# Mutating a minibinder against a PemK/MazF family toxin

A tryptophan in a loop, its broad indole ring available to a binder, is the most distinctive residue of this site on a type II toxin-antitoxin system PemK/MazF family toxin from Alphaproteobacteria. No lab measurement was involved: the structures and the verdict on each mutation all came from computational prediction.

Target sequence: MPTSEPAIRQWDVVVLPFPYADRLAEKRRPAVVVSKADLAHDHGIVWVAMITSTMNAGWSCDIPLADGPETGLTAPSVIRPWKLATVDVGRIVRIAGRIRRDEAAKLSEALASVI

Starting binder, 94 residues: MREIVREFVERLVELARESRGDREKTREFLIKGLKMYNQIGEFLGEAPDSEALKELFKLALRLIATFAETKDVEEAIRLLREIDELAERIEREQ

That tryptophan is target W82. At the start, binder helix 2 ran from it along the target's K83–T86 strand, while helix 3 met target W47, V114 and I115. Each variant was built on the current lead and compared with it. Mutations always refer to the binder.

## A65V and E69K

With A65V and E69K, the design ranked better and became the current lead. On helix 3, A65 had only grazed target W47, whereas valine rested against both W47 and V114. K69 made a faint new contact with target D38. Better hydrophobic filling is a plausible cause, though the charge reversal may have contributed.

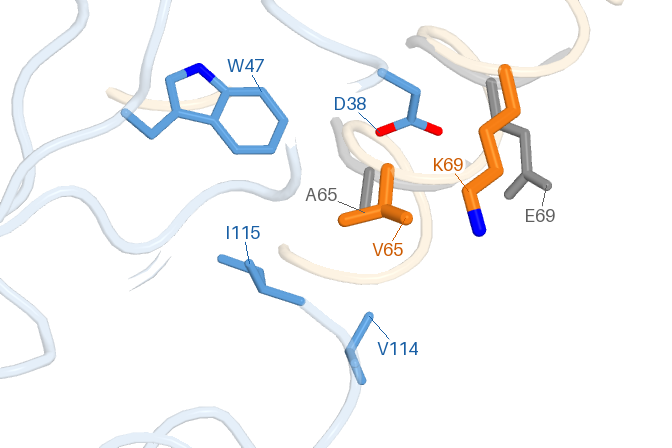
A65V and E69K near target D38, W47 and V114, with old side chains gray, new ones orange and target residues blue. Dashes in these pictures mark polar contacts in a single prediction; the discussion ignores those that don't recur across predictions.

## R23Y, L61Q and V65F

R23Y, L61Q and V65F together ranked worse and were dropped. Binder L61 had nestled among target L111, V114 and I115; glutamine offered just a hydrogen bond to the L111 backbone. F65 kept target W47 but lost V114. Y23 gained contact with target H43, which apparently did not repay the lost hydrophobic packing.

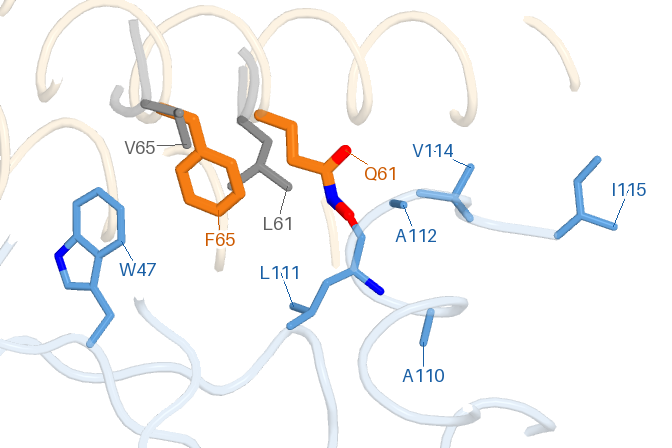
L61Q and V65F beside target W47, L111, V114 and I115.

## L30E, L34K and E42L

The variant carrying L30E, L34K and E42L ranked far worse, leaving the lead unchanged. Its placement on the target was too uncertain to read contacts from. Binder L30 had covered target H43 and I45, and L34 had covered W47 and L84–T86, so charges on this largely nonpolar surface are the likely problem. Binder E42, previously against target W82, was lost too.

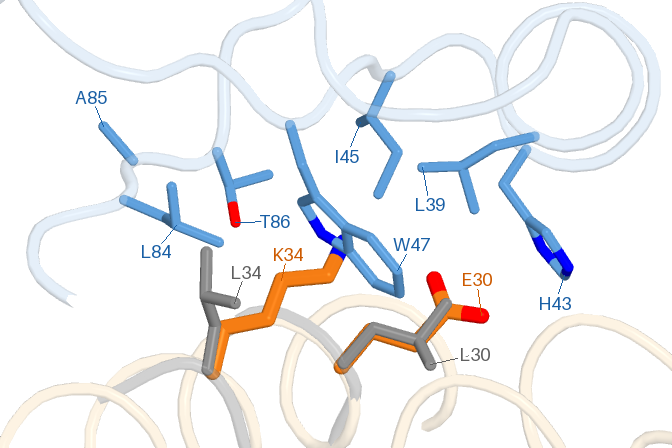
L34K and L30E laid onto the earlier design's pose, near target H43, I45, W47 and L84.

## D22N, L34T and G45A

D22N, L34T and G45A ranked better, and all three were carried forward. On helix 2, T34 traded leucine's broad packing for a hydrogen bond to target T86, so a small, uncharged polar group could be accommodated there. A45 added a methyl against target W59 and W82, where glycine had only brushed W59; alanine also favors helices. Loop position 22 had no consistent target contact either way.

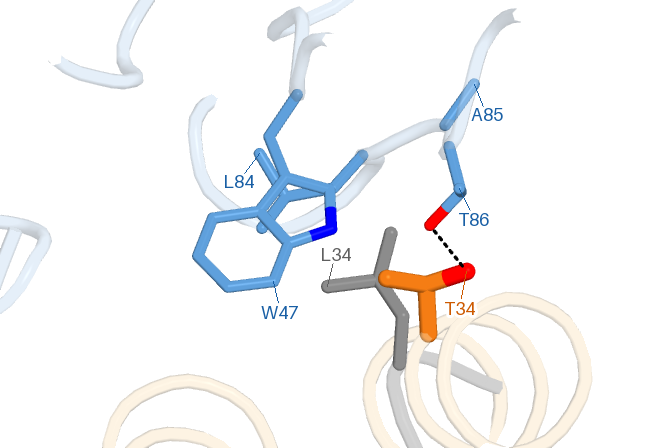
L34T beside target W47, L84, A85 and T86.

## L30F and K54R

The lead changed hands with L30F and K54R, which ranked better. F30 kept leucine's contacts with target H43 and I45 and its backbone hydrogen bond to T86, while extending its packing to W47 and T86. R54, on helix 3, only skimmed target W82. The ring's wider coverage seems the likelier cause, but it was not tested alone.

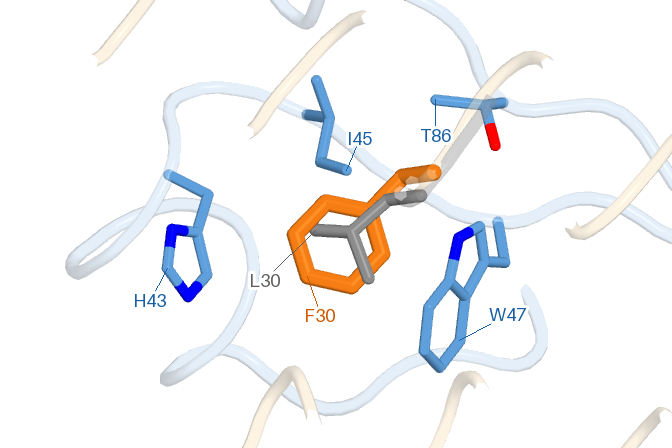
L30F among target H43, I45, W47 and T86.

## R6K, I31A and K58A

Combining R6K, I31A and K58A gave a variant that ranked better and became the current lead. The contacts do not readily explain this. Position 6, on helix 1, stayed off the interface, and the alanines weakened contact with target T86 (position 31) and V114 (position 58). Binder E42 settled against target K83, but binder R27 lost its salt bridge to target D88.

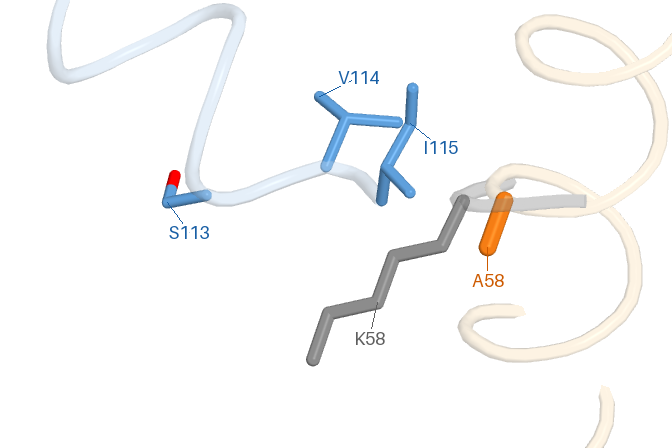
K58A next to target S113, V114 and I115.

## E42R and L44F

E42R with L44F ranked far worse, and neither was kept. Binder E42 had formed a salt bridge with target K83 and lain against W59. Arginine instead put a positive charge near that lysine, making repulsion the natural suspect. F44 touched target W82 as leucine had, while binder A45 lost target W59.

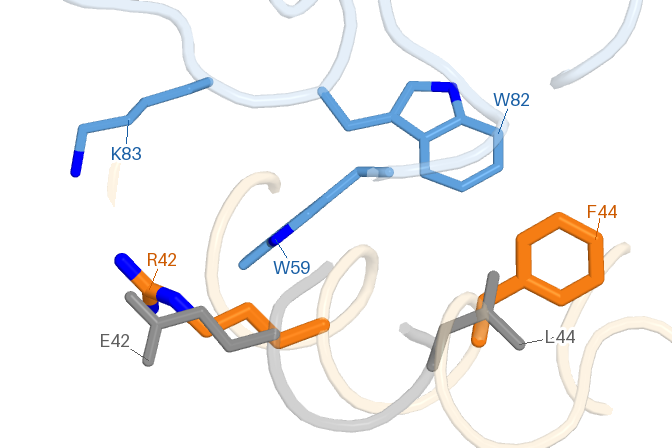
E42R and L44F near target W59, W82 and K83.

## R23Y and A68I

Pairing R23Y with A68I also ranked far worse and was discarded. Binder A68 had sat against target W47, with a backbone hydrogen bond to H43. Isoleucine lost both, touching target L39 and H43 instead, while Y23 again engaged H43. Binder F30 and Y37 each lost a hydrogen bond, suggesting that the added bulk shifted the whole binder.

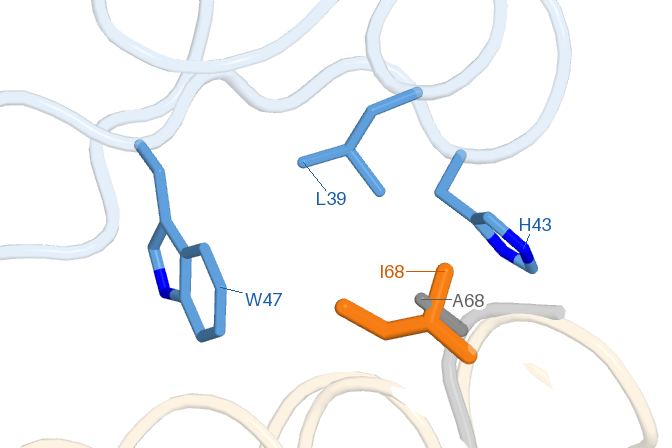
A68I beside target L39, H43 and W47.

## Y37T and G41I

Y37T and G41I left the design ranking far worse, so the lead stood. On helix 2, Y37 had hydrogen-bonded to the backbone of target P81 and lain against W82 and L84; the much shorter threonine held none of these. I41 pressed against target W59 and W82, but binder N38 and E42 lost their packing with target K83. Either the missing ring or crowding at position 41 could be responsible.

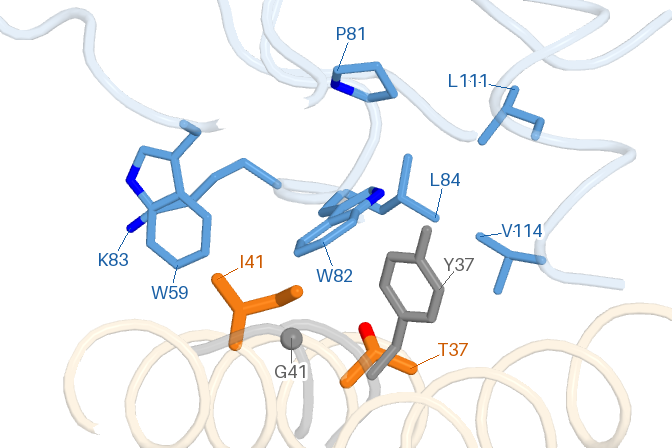
Y37T and G41I near target W59, P81, W82 and L84.

## R23K and A31S

R23K and A31S ranked about the same and were not adopted. K23 gave up arginine's light contact with target D42–G44, and S31 grazed target T86 just as alanine had. Binder R27 also lost its hydrogen bond to the target H43 backbone. These peripheral contacts appeared to matter little.

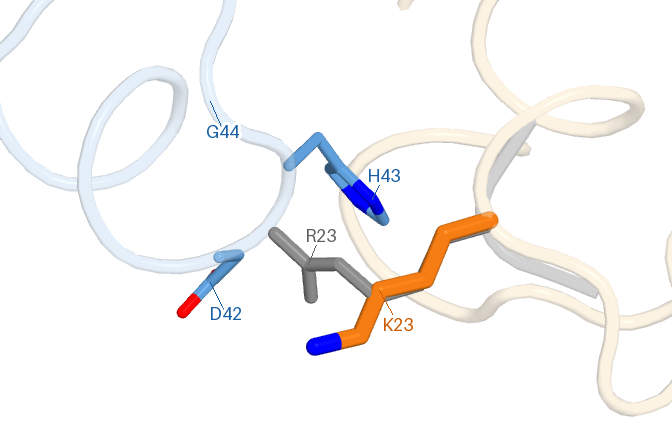
R23K near target D42, H43 and G44.

## T26Y and R27N

The T26Y and R27N variant ranked far worse and was set aside. N27 preserved arginine's contacts with target H43 and I45. Y26 leaned on H43, which threonine had scarcely reached, and that histidine lost both its packing with binder F30 and its hydrogen bond with binder A68. The tyrosine may have displaced more useful partners.

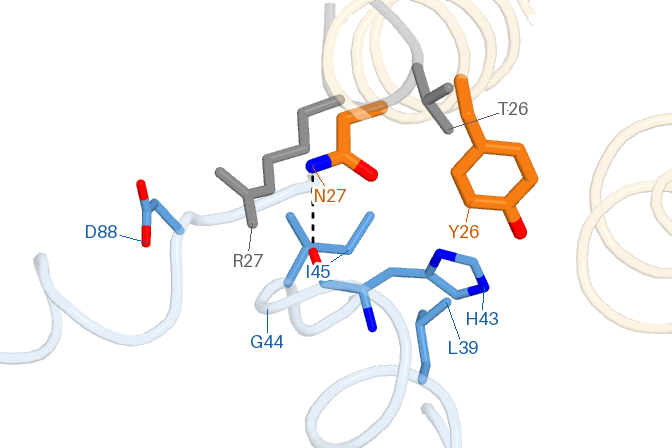
R27N and T26Y near target L39, H43, I45 and D88.

## L44E, F57R and A58V

L44E, F57R and A58V made no clear difference to the ranking, and the lead was retained. E44 and R57 both still lay against target W82, although position 57 lost V114. V58 reached target A112, and binder L61 and V65 picked up L111 and V114, respectively. Long charged side chains can lay their methylene groups on an indole, which may explain the tolerance.

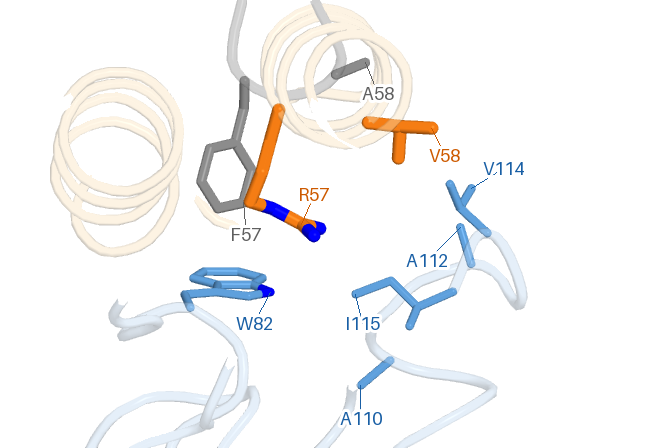
F57R and A58V near target W82, A112, V114 and I115.

## F30Q and A58Y

With F30Q and A58Y, the design ranked far worse and went no further. No reliable binding arrangement was predicted. Glutamine removed the ring that had spanned target H43, I45, W47 and T86, probably a serious loss. Tyrosine might also have crowded target V114 and I115, although position 58 had accommodated lysine and valine.

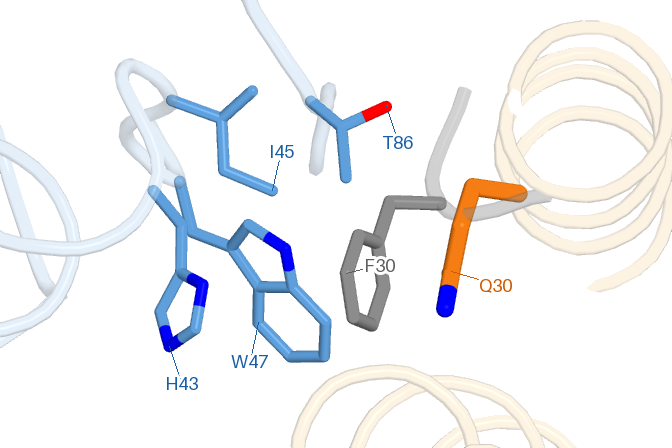
F30Q among target H43, I45, W47 and T86.

## R27Y, A58G and R62M

R27Y, A58G and R62M ranked level with the current lead, which stayed in place. Y27 gave up the hydrogen bond to target H43 but lay across I45, T86 and D88, perhaps an even trade. On helix 3, positions 58 and 62 kept only glancing contact with the target's C-terminal residues.

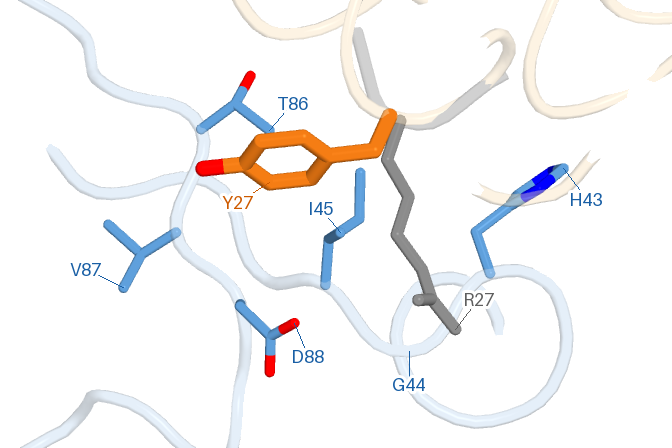
R27Y near target H43, I45, T86 and D88.

## Y37F, G41L and A45L

Y37F, G41L and A45L ranked far worse and were not kept. F37 still covered target W82 and L84 but, lacking a hydroxyl, lost the hydrogen bond to P81. L41 met target W82, while L45 kept only W59 of alanine's two tryptophans. Binder T34, N38 and E42 all shed contacts, as though the leucines had wedged helix 2 away. The hydroxyl's own value therefore remained unresolved.

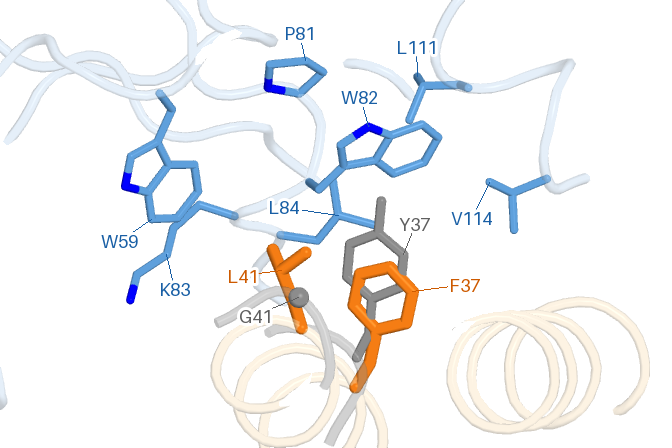
Y37F and G41L near target W59, P81, W82 and L84.

## F30K and A68K

Introducing F30K and A68K produced a variant that ranked far worse and was dropped. The model could not place it with confidence. Binder F30 and A68 had both contacted target H43 and W47, and two lysines there would presumably be costly to bury away from water.

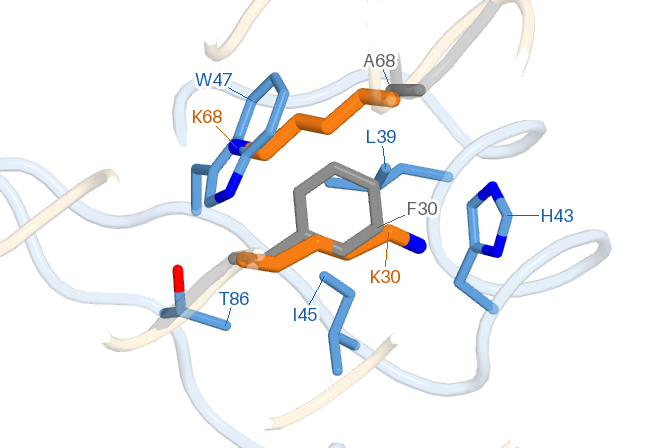
F30K and A68K laid onto the earlier design's pose, near target H43, I45 and W47.

## G41K and A45W

For G41K and A45W the ranking was far worse, and the lead was unchanged. No dependable complex emerged. Both original residues were tiny and faced target W59 and W82, so the replacements probably lacked room. K41 may also have been repelled by target K83.

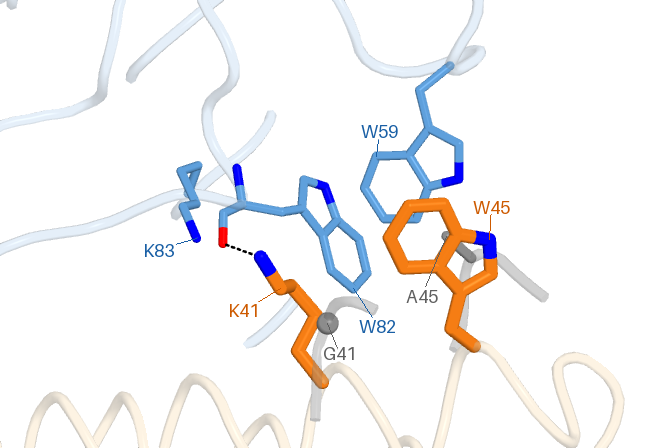
A45W and G41K near target W59, W82 and K83.

## R23H, Y37I and A68Y

R23H, Y37I and A68Y ranked far worse and were discarded. H23 had no lasting target contact, and I37 kept target L84 but lost P81 and W82. Y68 gave up the bond to target H43 while gaining hydrogen bonds and packing with target D38 and L39. Meanwhile, binder F30, T34 and N38 each lost a contact along the target's L84–T86 stretch. The new local contacts seemed to come at the expense of the central fit.

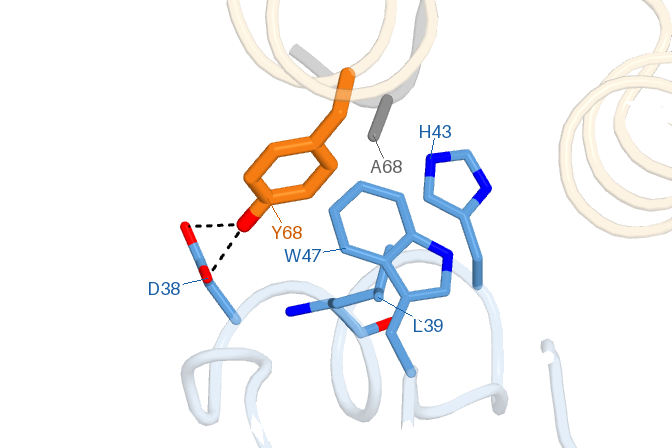
A68Y beside target D38, L39, H43 and W47.

## R23Y, R27K and F57A

The combination of R23Y, R27K and F57A ranked far worse and was not adopted. Y23 hydrogen-bonded to the backbone of target H43 and G44, and K27 swapped its H43 bond for a salt bridge with target D88. A57 still touched target W82 but lost V114, and binder A68 came off target W47. Since arginine at 57 had been tolerated without V114, the lost bulk there or a shift caused by Y23 is the more plausible explanation.

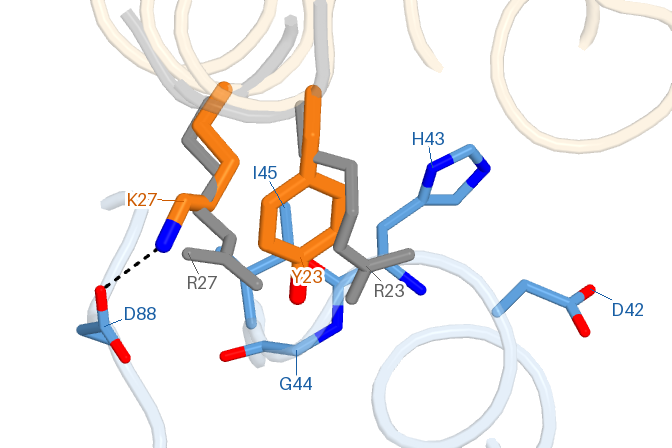
R27K and R23Y near target D42, H43, G44 and D88.

## The final design

The best design overall was the lead established by R6K, I31A and K58A, which also carried D22N, L30F, L34T, G45A, K54R, A65V and E69K. It ranked far better than the start, with a confidently predicted interface.

Final sequence: MREIVKEFVERLVELARESRGNREKTREFFAKGTKMYNQIGEFLAEAPDSEALRELFALALRLIVTFAKTKDVEEAIRLLREIDELAERIEREQ

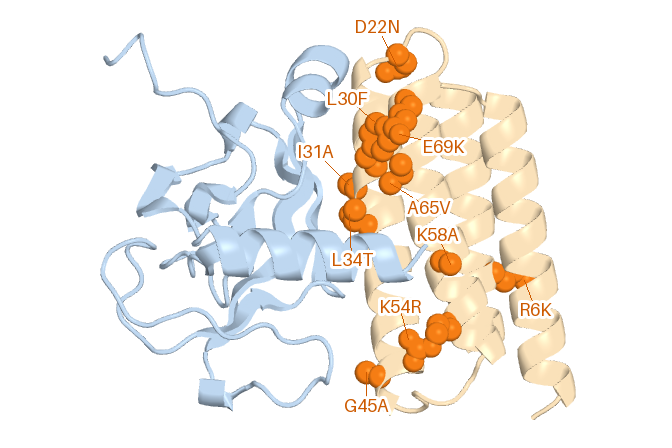
The whole final complex, with the target pale blue, the binder pale orange and side chains that differ from the start as orange spheres.

## What this target wants from a binder

The predictions favor a binder whose helix 2 lies close along the target's K83–T86 strand. That meant a large hydrophobic residue at binder position 30, with phenylalanine spanning target H43, I45, W47 and T86. It also meant an uncharged residue such as threonine at 34, N38 bonded to the target L84 backbone, tyrosine at 37 reaching target P81 and W82, and glutamate at 42 opposite target K83. On helix 3, they favor the aliphatic L61, I64 and V65 against target W47, V114 and I115.

They also favor small residues where the fit is close: glycine at 41 and alanine at 45 facing target W59 and W82, and alanine at 68 beside target H43 and W47. Binder positions 27, 31, 44, 58 and 62 were more forgiving, and 57 accepted arginine.

The changes to avoid, by these predictions, are polar or charged residues at 30, lysine at 34, glutamine at 61, positive charge facing target K83, enlargement at 41, 45 or 68, and tyrosine at 23 or 26 against target H43. Every mutation came with others, so these preferences are inferred from recurring patterns and, in some cases, from a single variant.